# Fitting a minibinder to a fly KH domain

How does a small protein grip a surface that mixes exposed strands, greasy patches and charged side chains? Backbone polar groups need hydrogen-bond partners, while hydrocarbon needs cover of the right shape. Our target is a K Homology (KH) domain-containing protein from Diptera.

Target sequence: MMCLTATKRYNLNLYKGSSPTVVHEKKKMLDITRDRPIKIAVRVQVPVRDHPKFNFVGKLLGPKGNSLKRLQEETMCKMAVLGKGSMRDRKKEEELRLSGDPRYAHLSEDLHVEISTYTAPAEAHARIAYALAEVRRFLVPCFLSLNDS

Starting binder, 64 residues: DDEEELIEIALRIVIIIIYLFGDPDATISVEIYIDKDGNINVEIIYTEDGRTLPIEITIELPPQ

A model of the two together, with the target as the first chain:
């Protein structure tokens, strides 16, 4: 799909004690205080090429998927490990990818974690922020080797 | 108006993503577009290299 209906470009300067370039708009804050829910979904690519021997899928899921289940409960977000390499049985994965079944179309994409939540805007933002921080711990193996804290 | 609020939420999430995964010394451009379904999509692009950060954001409003 090559649909591009509107594009805005923002420059974020993070060099020094800089702030976001987004202007504060007080007159429209009333809409954000409403309880109308939104869905926020974030896709985070798993760095398999940077760490080819690391078992990201096994670490994220944990025994019987319990680590991912705990993350979902703690963050109040839905999480899924998708894409190429997300299934343990590589022959079955290839078979499903070639089947043309839309449920398995994601197997043609690079390995990623999908995180989503559906709630009021301020809470949705908070849930996603927390979930990203937690998932990052599983995607950056070199942090684990810095001091084994 | 609603579009502006959703874009503001998206930009707050971009700031978090850049803090968590990005290079804080780089200048980064954020490209935001609305797809055919009305969803807001965000891509993060390094301004010098044009590379896209491998994190995507989608924000949907529920059907009325």
């Amino acid at each position: 799909m090559m649909c591009l209906t509107a594009t805005k470009r923002y420059n974020l300067n993070l060099y020094k004690g800089s702030s976001p370039t987004v202007v504060h708009e007080k007159k429209k804050m009333l809409d954000i205080t409403r309880d109308r829910p939104i869905k926020i979904a974030v896709r985070v690519q798993v760095p398999v090429r940077d760490h080819p021997k690391f078992n990201f899928v096994g670490k994220l899921l944990g025994p019987k998927g319990n680590s991912l289940k705990r993350l979902q409960e703690e963050t109040m977000c839905k999480m899924a490990v998708l894409g190429k390499g997300s299934m343990r049985d590589r022959k079955k994965e290839e078979e499903l990818r070639l089947s043309g079944d839309p449920r398995y179309a994601h197997l043609s994409e690079d390995l990623h974690v999908e995180i989503s939540t559906y709630t009021a805007p301020a809470e949705a933002h908070a849930r996603i922020a927390y979930a990203l921080a937690e998932v990052r711990r599983f995607l950056v193996p070199c942090f684990l080797s810095l001091n084994d804290s | 108006d609603d579009e502006e609020e959703l874009i503001e939420i998206a930009l707050r999430i971009v700031i978090i993503i850049i803090y968590l995964f990005g290079d804080p010394d780089a200048t980064i451009s954020v490209e935001i577009y609305i797809d055919k379904d009305g969803n807001i999509n965000v891509e993060i692009i390094y301004t010098e290299d044009g590379r896209t950060l491998p994190i995507e954001i989608t924000i949907e409003l529920p059907p009325q």

Every structure and binding outcome here comes from computation, and none from measurement. Each trial makes two replacements in the binder, working from the best design so far.

## 1. E5G and E56P

Would swapping the starting design for the E5G, E56P variant improve our hit? No, the prediction is a setback, and both are dropped.

In the binder's helix, E5 touches target D31 and I32, whereas glycine holds no steady contact. In its third strand, E56 loses a backbone hydrogen bond to target R43. Glycine tends to loosen helices and proline lacks an amide hydrogen, so either could be responsible.

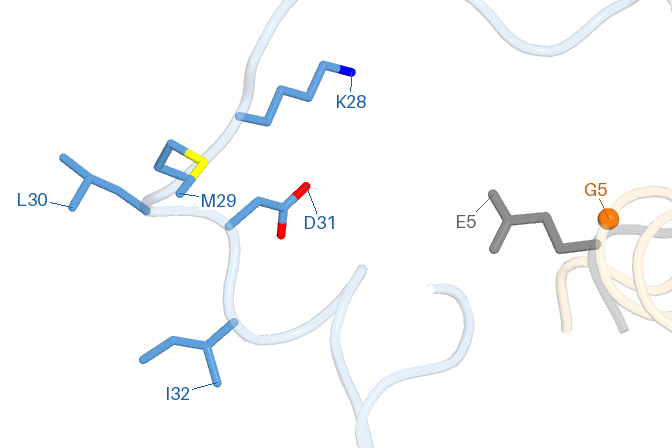
E5G near target D31 and I32, with the old side chain gray, the new one orange and target residues blue. These views use one predicted model apiece and draw its polar contacts as dashes; the description keeps to bonds found in a majority of the models.

## 2. I13T and E60L

What do I13T and E60L do to affinity? They are predicted to lower it sharply, so neither stays.

Binder I13 rests against target I40, and E60 pairs its backbone with target K39. The variant has no reliable docked structure to inspect. Polar threonine may suit a greasy patch poorly, or leucine may be a poor neighbor for lysine.

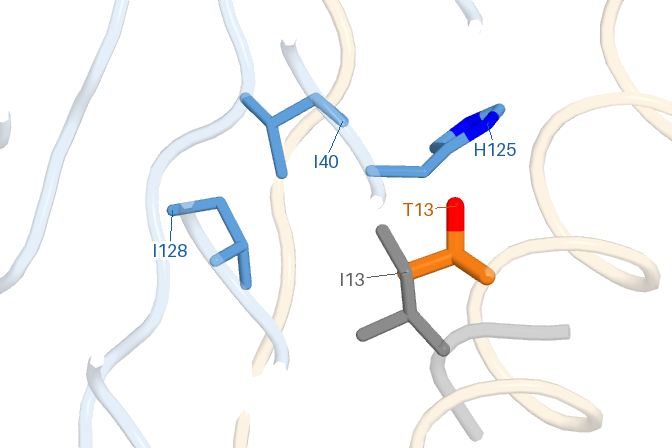
I13T with target I40, H125 and I128.

## 3. L20M and E31A

Should the L20M, E31A variant keep, gain or lose binding? It is expected to lose binding, and is set aside.

Methionine preserves the helix's contacts with target L132, A133 and R136. Position 31, in the first strand, only grazes target R9 before and after. The binder shifts, but these contacts do not explain the loss.

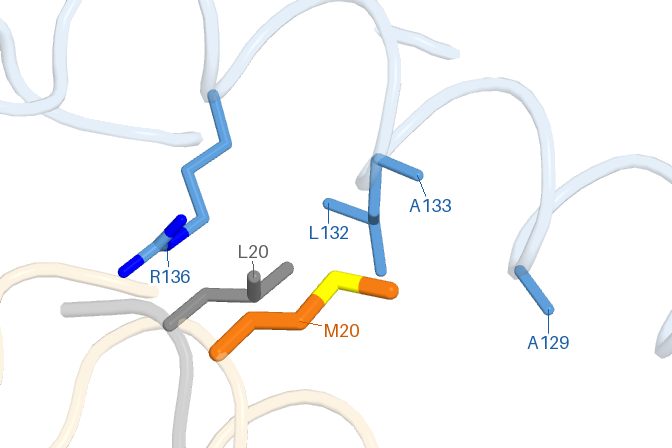
L20M with target A129, L132, A133 and R136.

## 4. L6I and E60D

Do L6I and E60D make a better or a worse binder? A worse one, by prediction, so we keep the starting design.

L6 lies against target I38, a contact that isoleucine, branching closer to the backbone, does not hold. D60 keeps the backbone bond to target K39 but no longer nestles against it, perhaps for lack of reach. Strand pairing also rearranges elsewhere.

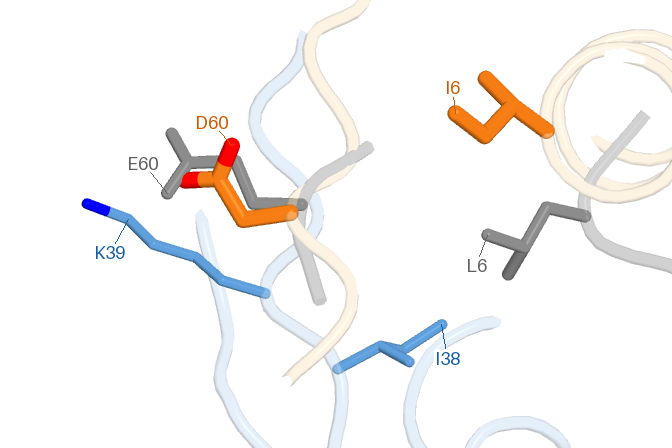
L6I and E60D with target I38 and K39.

## 5. P24E and P54I

What is the predicted consequence of P24E and P54I? Improvement, and a large one. This variant becomes the best design so far.

Loop residue P24 skims target L14 and Y15, while E24 has no steady partner. Position 54 bonds to target Q45 through its backbone both before and after. The binder repositions, bringing R51 against target D50 and Q64 against target R36. Isoleucine suits strands better than proline, which may help, but we cannot apportion the credit.

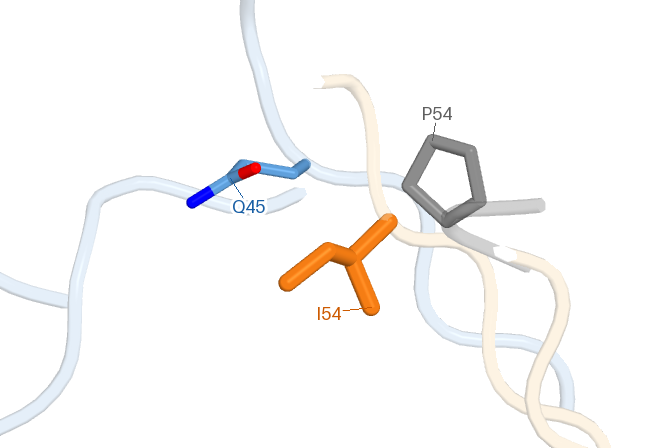
P54I beside target Q45.

## 6. D23P and A26S

After D23P and A26S, does binding go down? No, predicted binding goes up, and both replacements are carried forward.

Neither original residue has a steady target contact. Now P23 brushes target K16, and S26 pairs backbones with it. As the binder shifts, its I18 also meets K16, and its D2 and E5 form salt bridges with target R34. Proline may stiffen the loop into a useful shape, though it is not tested alone.

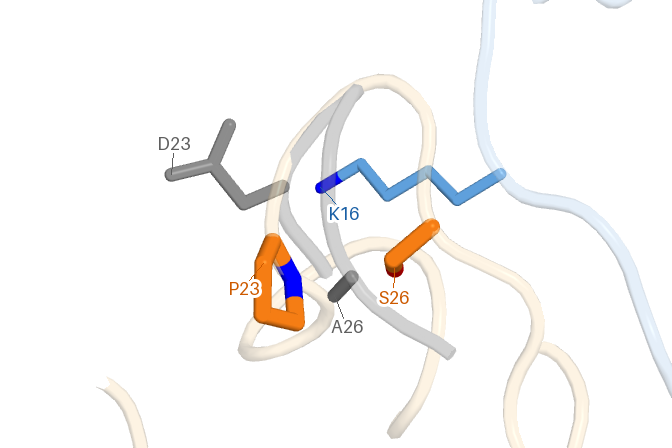
D23P and A26S near target K16, with the old binder laid onto the new pose.

## 7. L20E and G22Q

Would adopting L20E and G22Q improve on the best design so far? No, the modelled setback is severe, and we discard both.

L20 sits against target L132, A133 and R136, while the backbone of loop residue G22 bonds to target K16. No trustworthy pose emerges for the variant. Burying a charge against that largely greasy patch is probably costly, even beside an arginine, and glutamine might also crowd the turn.

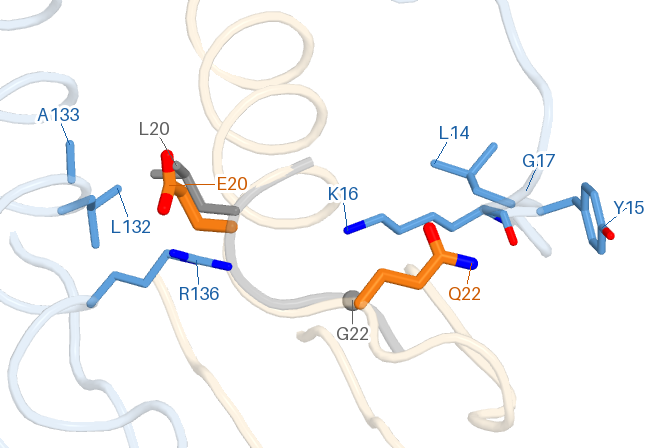
L20E and G22Q near target K16, L132, A133 and R136, with the variant laid onto the earlier pose.

## 8. E5D and R51I

What happens to affinity with E5D and R51I? Predicted affinity holds steady, and the pair is not adopted.

D5 retains the salt bridge to target R34 and adds one to target K28, so either acid seems to serve. Position 51 has only glancing contact with target D50, whether as arginine or isoleucine.

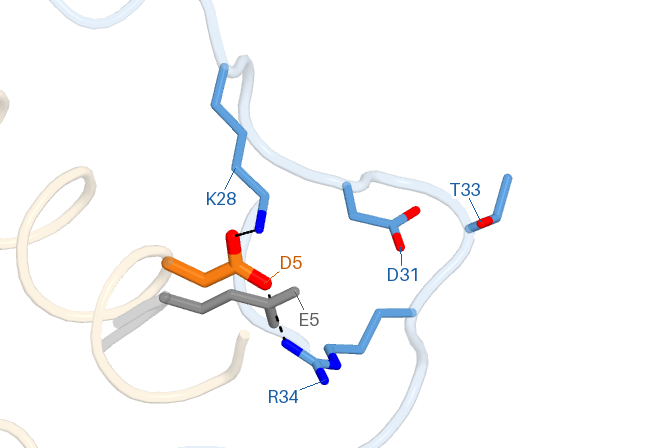
E5D with target K28, D31, T33 and R34.

## 9. E24N and S26N

Is binding kept, gained or lost with E24N and S26N? It is predicted to be kept, so the best design so far stands.

N24 hydrogen-bonds to target K16, which E24 only grazes. Meanwhile, positions 25 and 26 lose their backbone bonds to K16. These changes may offset each other, and the bond made by S26 appears dispensable.

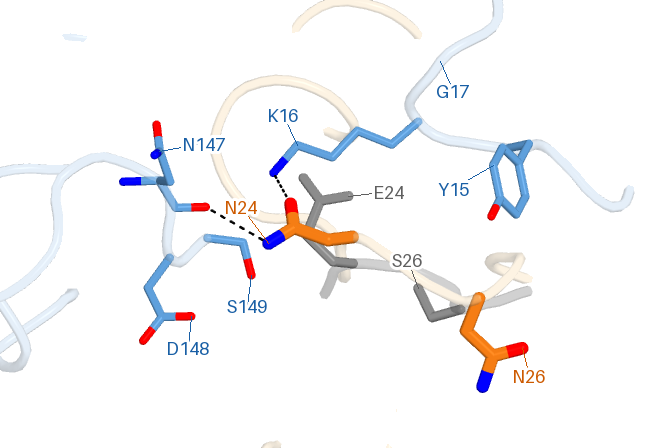
E24N and S26N near target Y15, K16 and G17.

## 10. G22A and E56S

Is the binder better or worse for G22A and E56S? Neither: its computed binding stays comparable, and we move on without them.

A22 keeps the backbone bond to target K16 and adds some packing, so glycine is not essential. S56 gives up packing against target R43 but preserves backbone pairing. Recall that proline here loses that pairing: the backbone may matter more than the side chain.

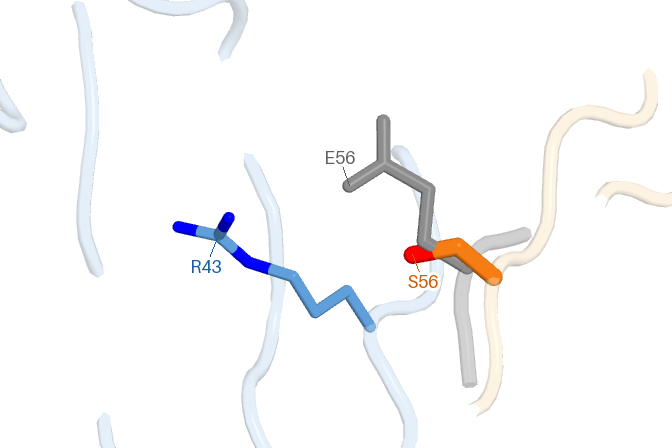
E56S beside target R43.

## 11. S29D and E31S

What binding change should we expect from S29D and E31S? Essentially none, and neither is retained.

In the first strand, D29 turns a light touch on target N13 into a hydrogen bond. S31 trades a salt bridge with target R9 for hydrogen bonds to R9 and N11. This face seems to accept different polar partners.

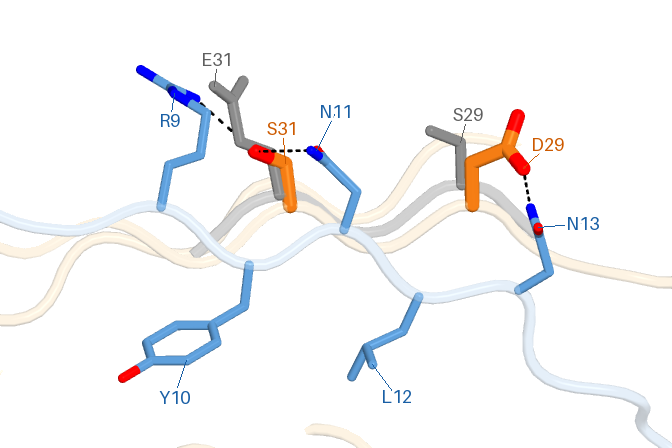
S29D and E31S along target R9 to N13.

## 12. I13L and I54P

Does binding fall after I13L and I54P? Yes, it is predicted to fall, and both isoleucines stay.

L13 keeps contact with target I40 and I128 and adds H125. P54 still touches target Q45 but loses its backbone bond, and binder T52 loses a backbone bond to target D50. As in trial 5, the design with proline at 54 fares worse, suggesting a strand penalty, although leucine may share the blame.

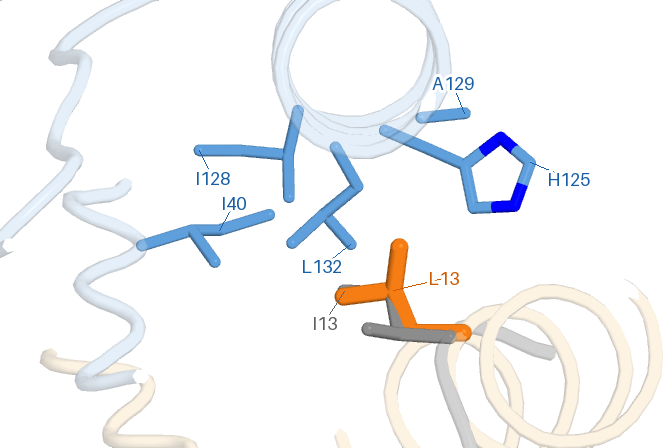
I13L among target I40, H125, I128, A129 and L132.

## 13. E8N and Y33T

Would switching to the E8N, Y33T variant be an advance? No, it is a lateral move in the prediction, and we do not take it.

Helix residue E8 has no steady partner, and N8 merely brushes target D31. In the first strand, T33 lies against target R9 as tyrosine does, so the ring appears unnecessary.

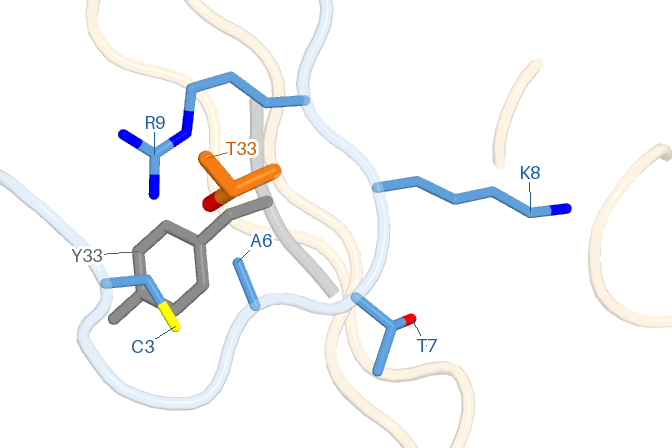
Y33T beside target T7, K8 and R9.

## 14. E24D and I28G

How does affinity respond to E24D and I28G? Predicted affinity drops steeply, and the variant is rejected.

D24 loses only faint contacts with target K16 and G17. G28 loses the backbone pairing of I28 with target L14, and the binder's distant salt bridges to target R34 vanish too. Since position 24 tolerates asparagine, glycine is the likelier cause: it probably loosens the first strand.

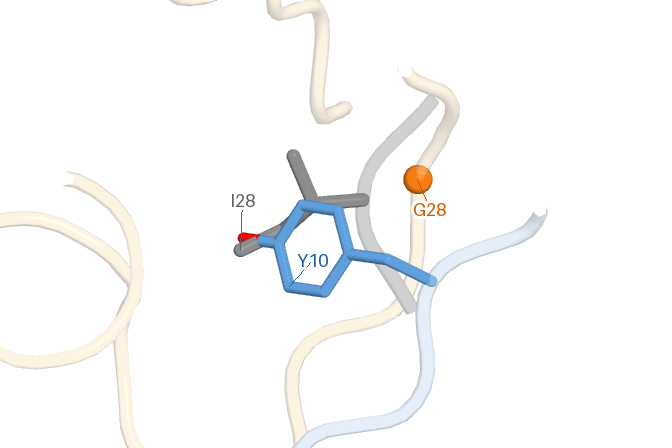
I28G with target Y10, the old binder laid onto the new pose.

## 15. Y33S and L61K

Will the Y33S, L61K variant keep, gain or lose binding? It is expected to keep it, and the best design so far is unchanged.

S33 only skims target R9, where tyrosine makes firm contact. In the binder's tail, K61 gives up leucine's slight contacts with target R36, P37 and I38. Both positions look peripheral.

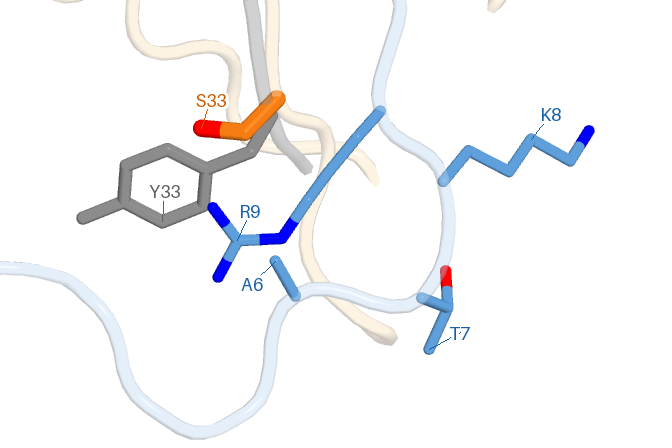
Y33S beside target A6, T7, K8 and R9.

## 16. I18L and I55L

Do I18L and I55L give a better or a worse binder? A far worse one, the prediction says, so neither is kept.

In the helix, L18 still meets target L14 and bonds to K16 through its backbone, but stops packing against K16. In the third strand, L55 still meets target V44, while neighboring I54 loses packing on target Q45. Side-chain branching may matter, though these modest changes do not explain so large a drop.

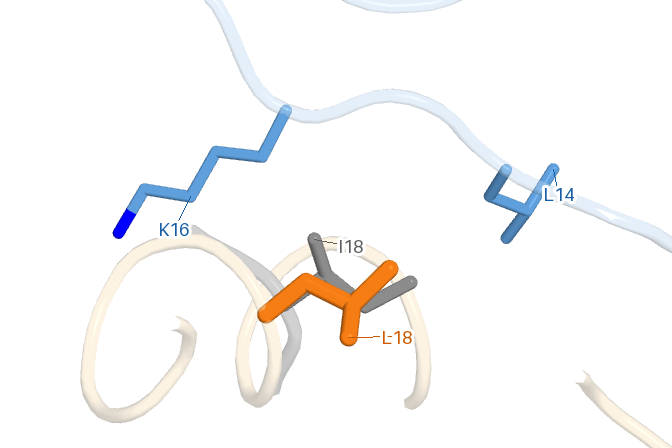
I18L with target L14 and K16.

## What this target wants

The overall best comes from trial 6. It carries D23P, P24E, A26S and P54I, and is predicted to bind far better than the start.

Final sequence: DDEEELIEIALRIVIIIIYLFGPEDSTISVEIYIDKDGNINVEIIYTEDGRTLIIEITIELPPQ

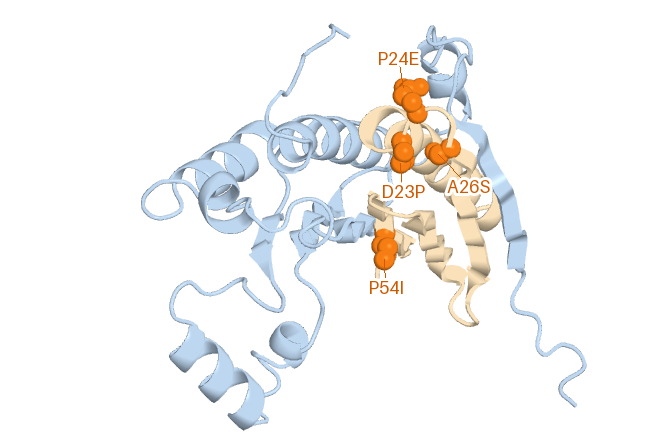
The final complex, with the target pale blue, the binder pale orange and changed side chains as orange spheres.

The predictions favor a binder that pairs with two target strands. Binder I28, V30, I32 and I34 run along target L14 to K8, while binder positions 54, 56, 58 and 60 run along target Q45 to K39. Strand-friendly residues seem to suit both edges, so avoid glycine at 28 and proline at 54 or 56.

The modelled helix supplies hydrophobic cover: L6 on target I38, I13 on I40 and I128, and I17, L20 and F21 around L132. Keep these greasy, and be wary even of exchanging leucine and isoleucine at 6, 13, 18 or 55, since each such variant is predicted to lose binding.

The favored design also places acids at 2 and 5 toward target R34, and its helix end and loop against target K16. Binder positions 8, 29, 33, 51 and 61 look forgiving. Because replacements come in pairs, each single-position preference remains an inference.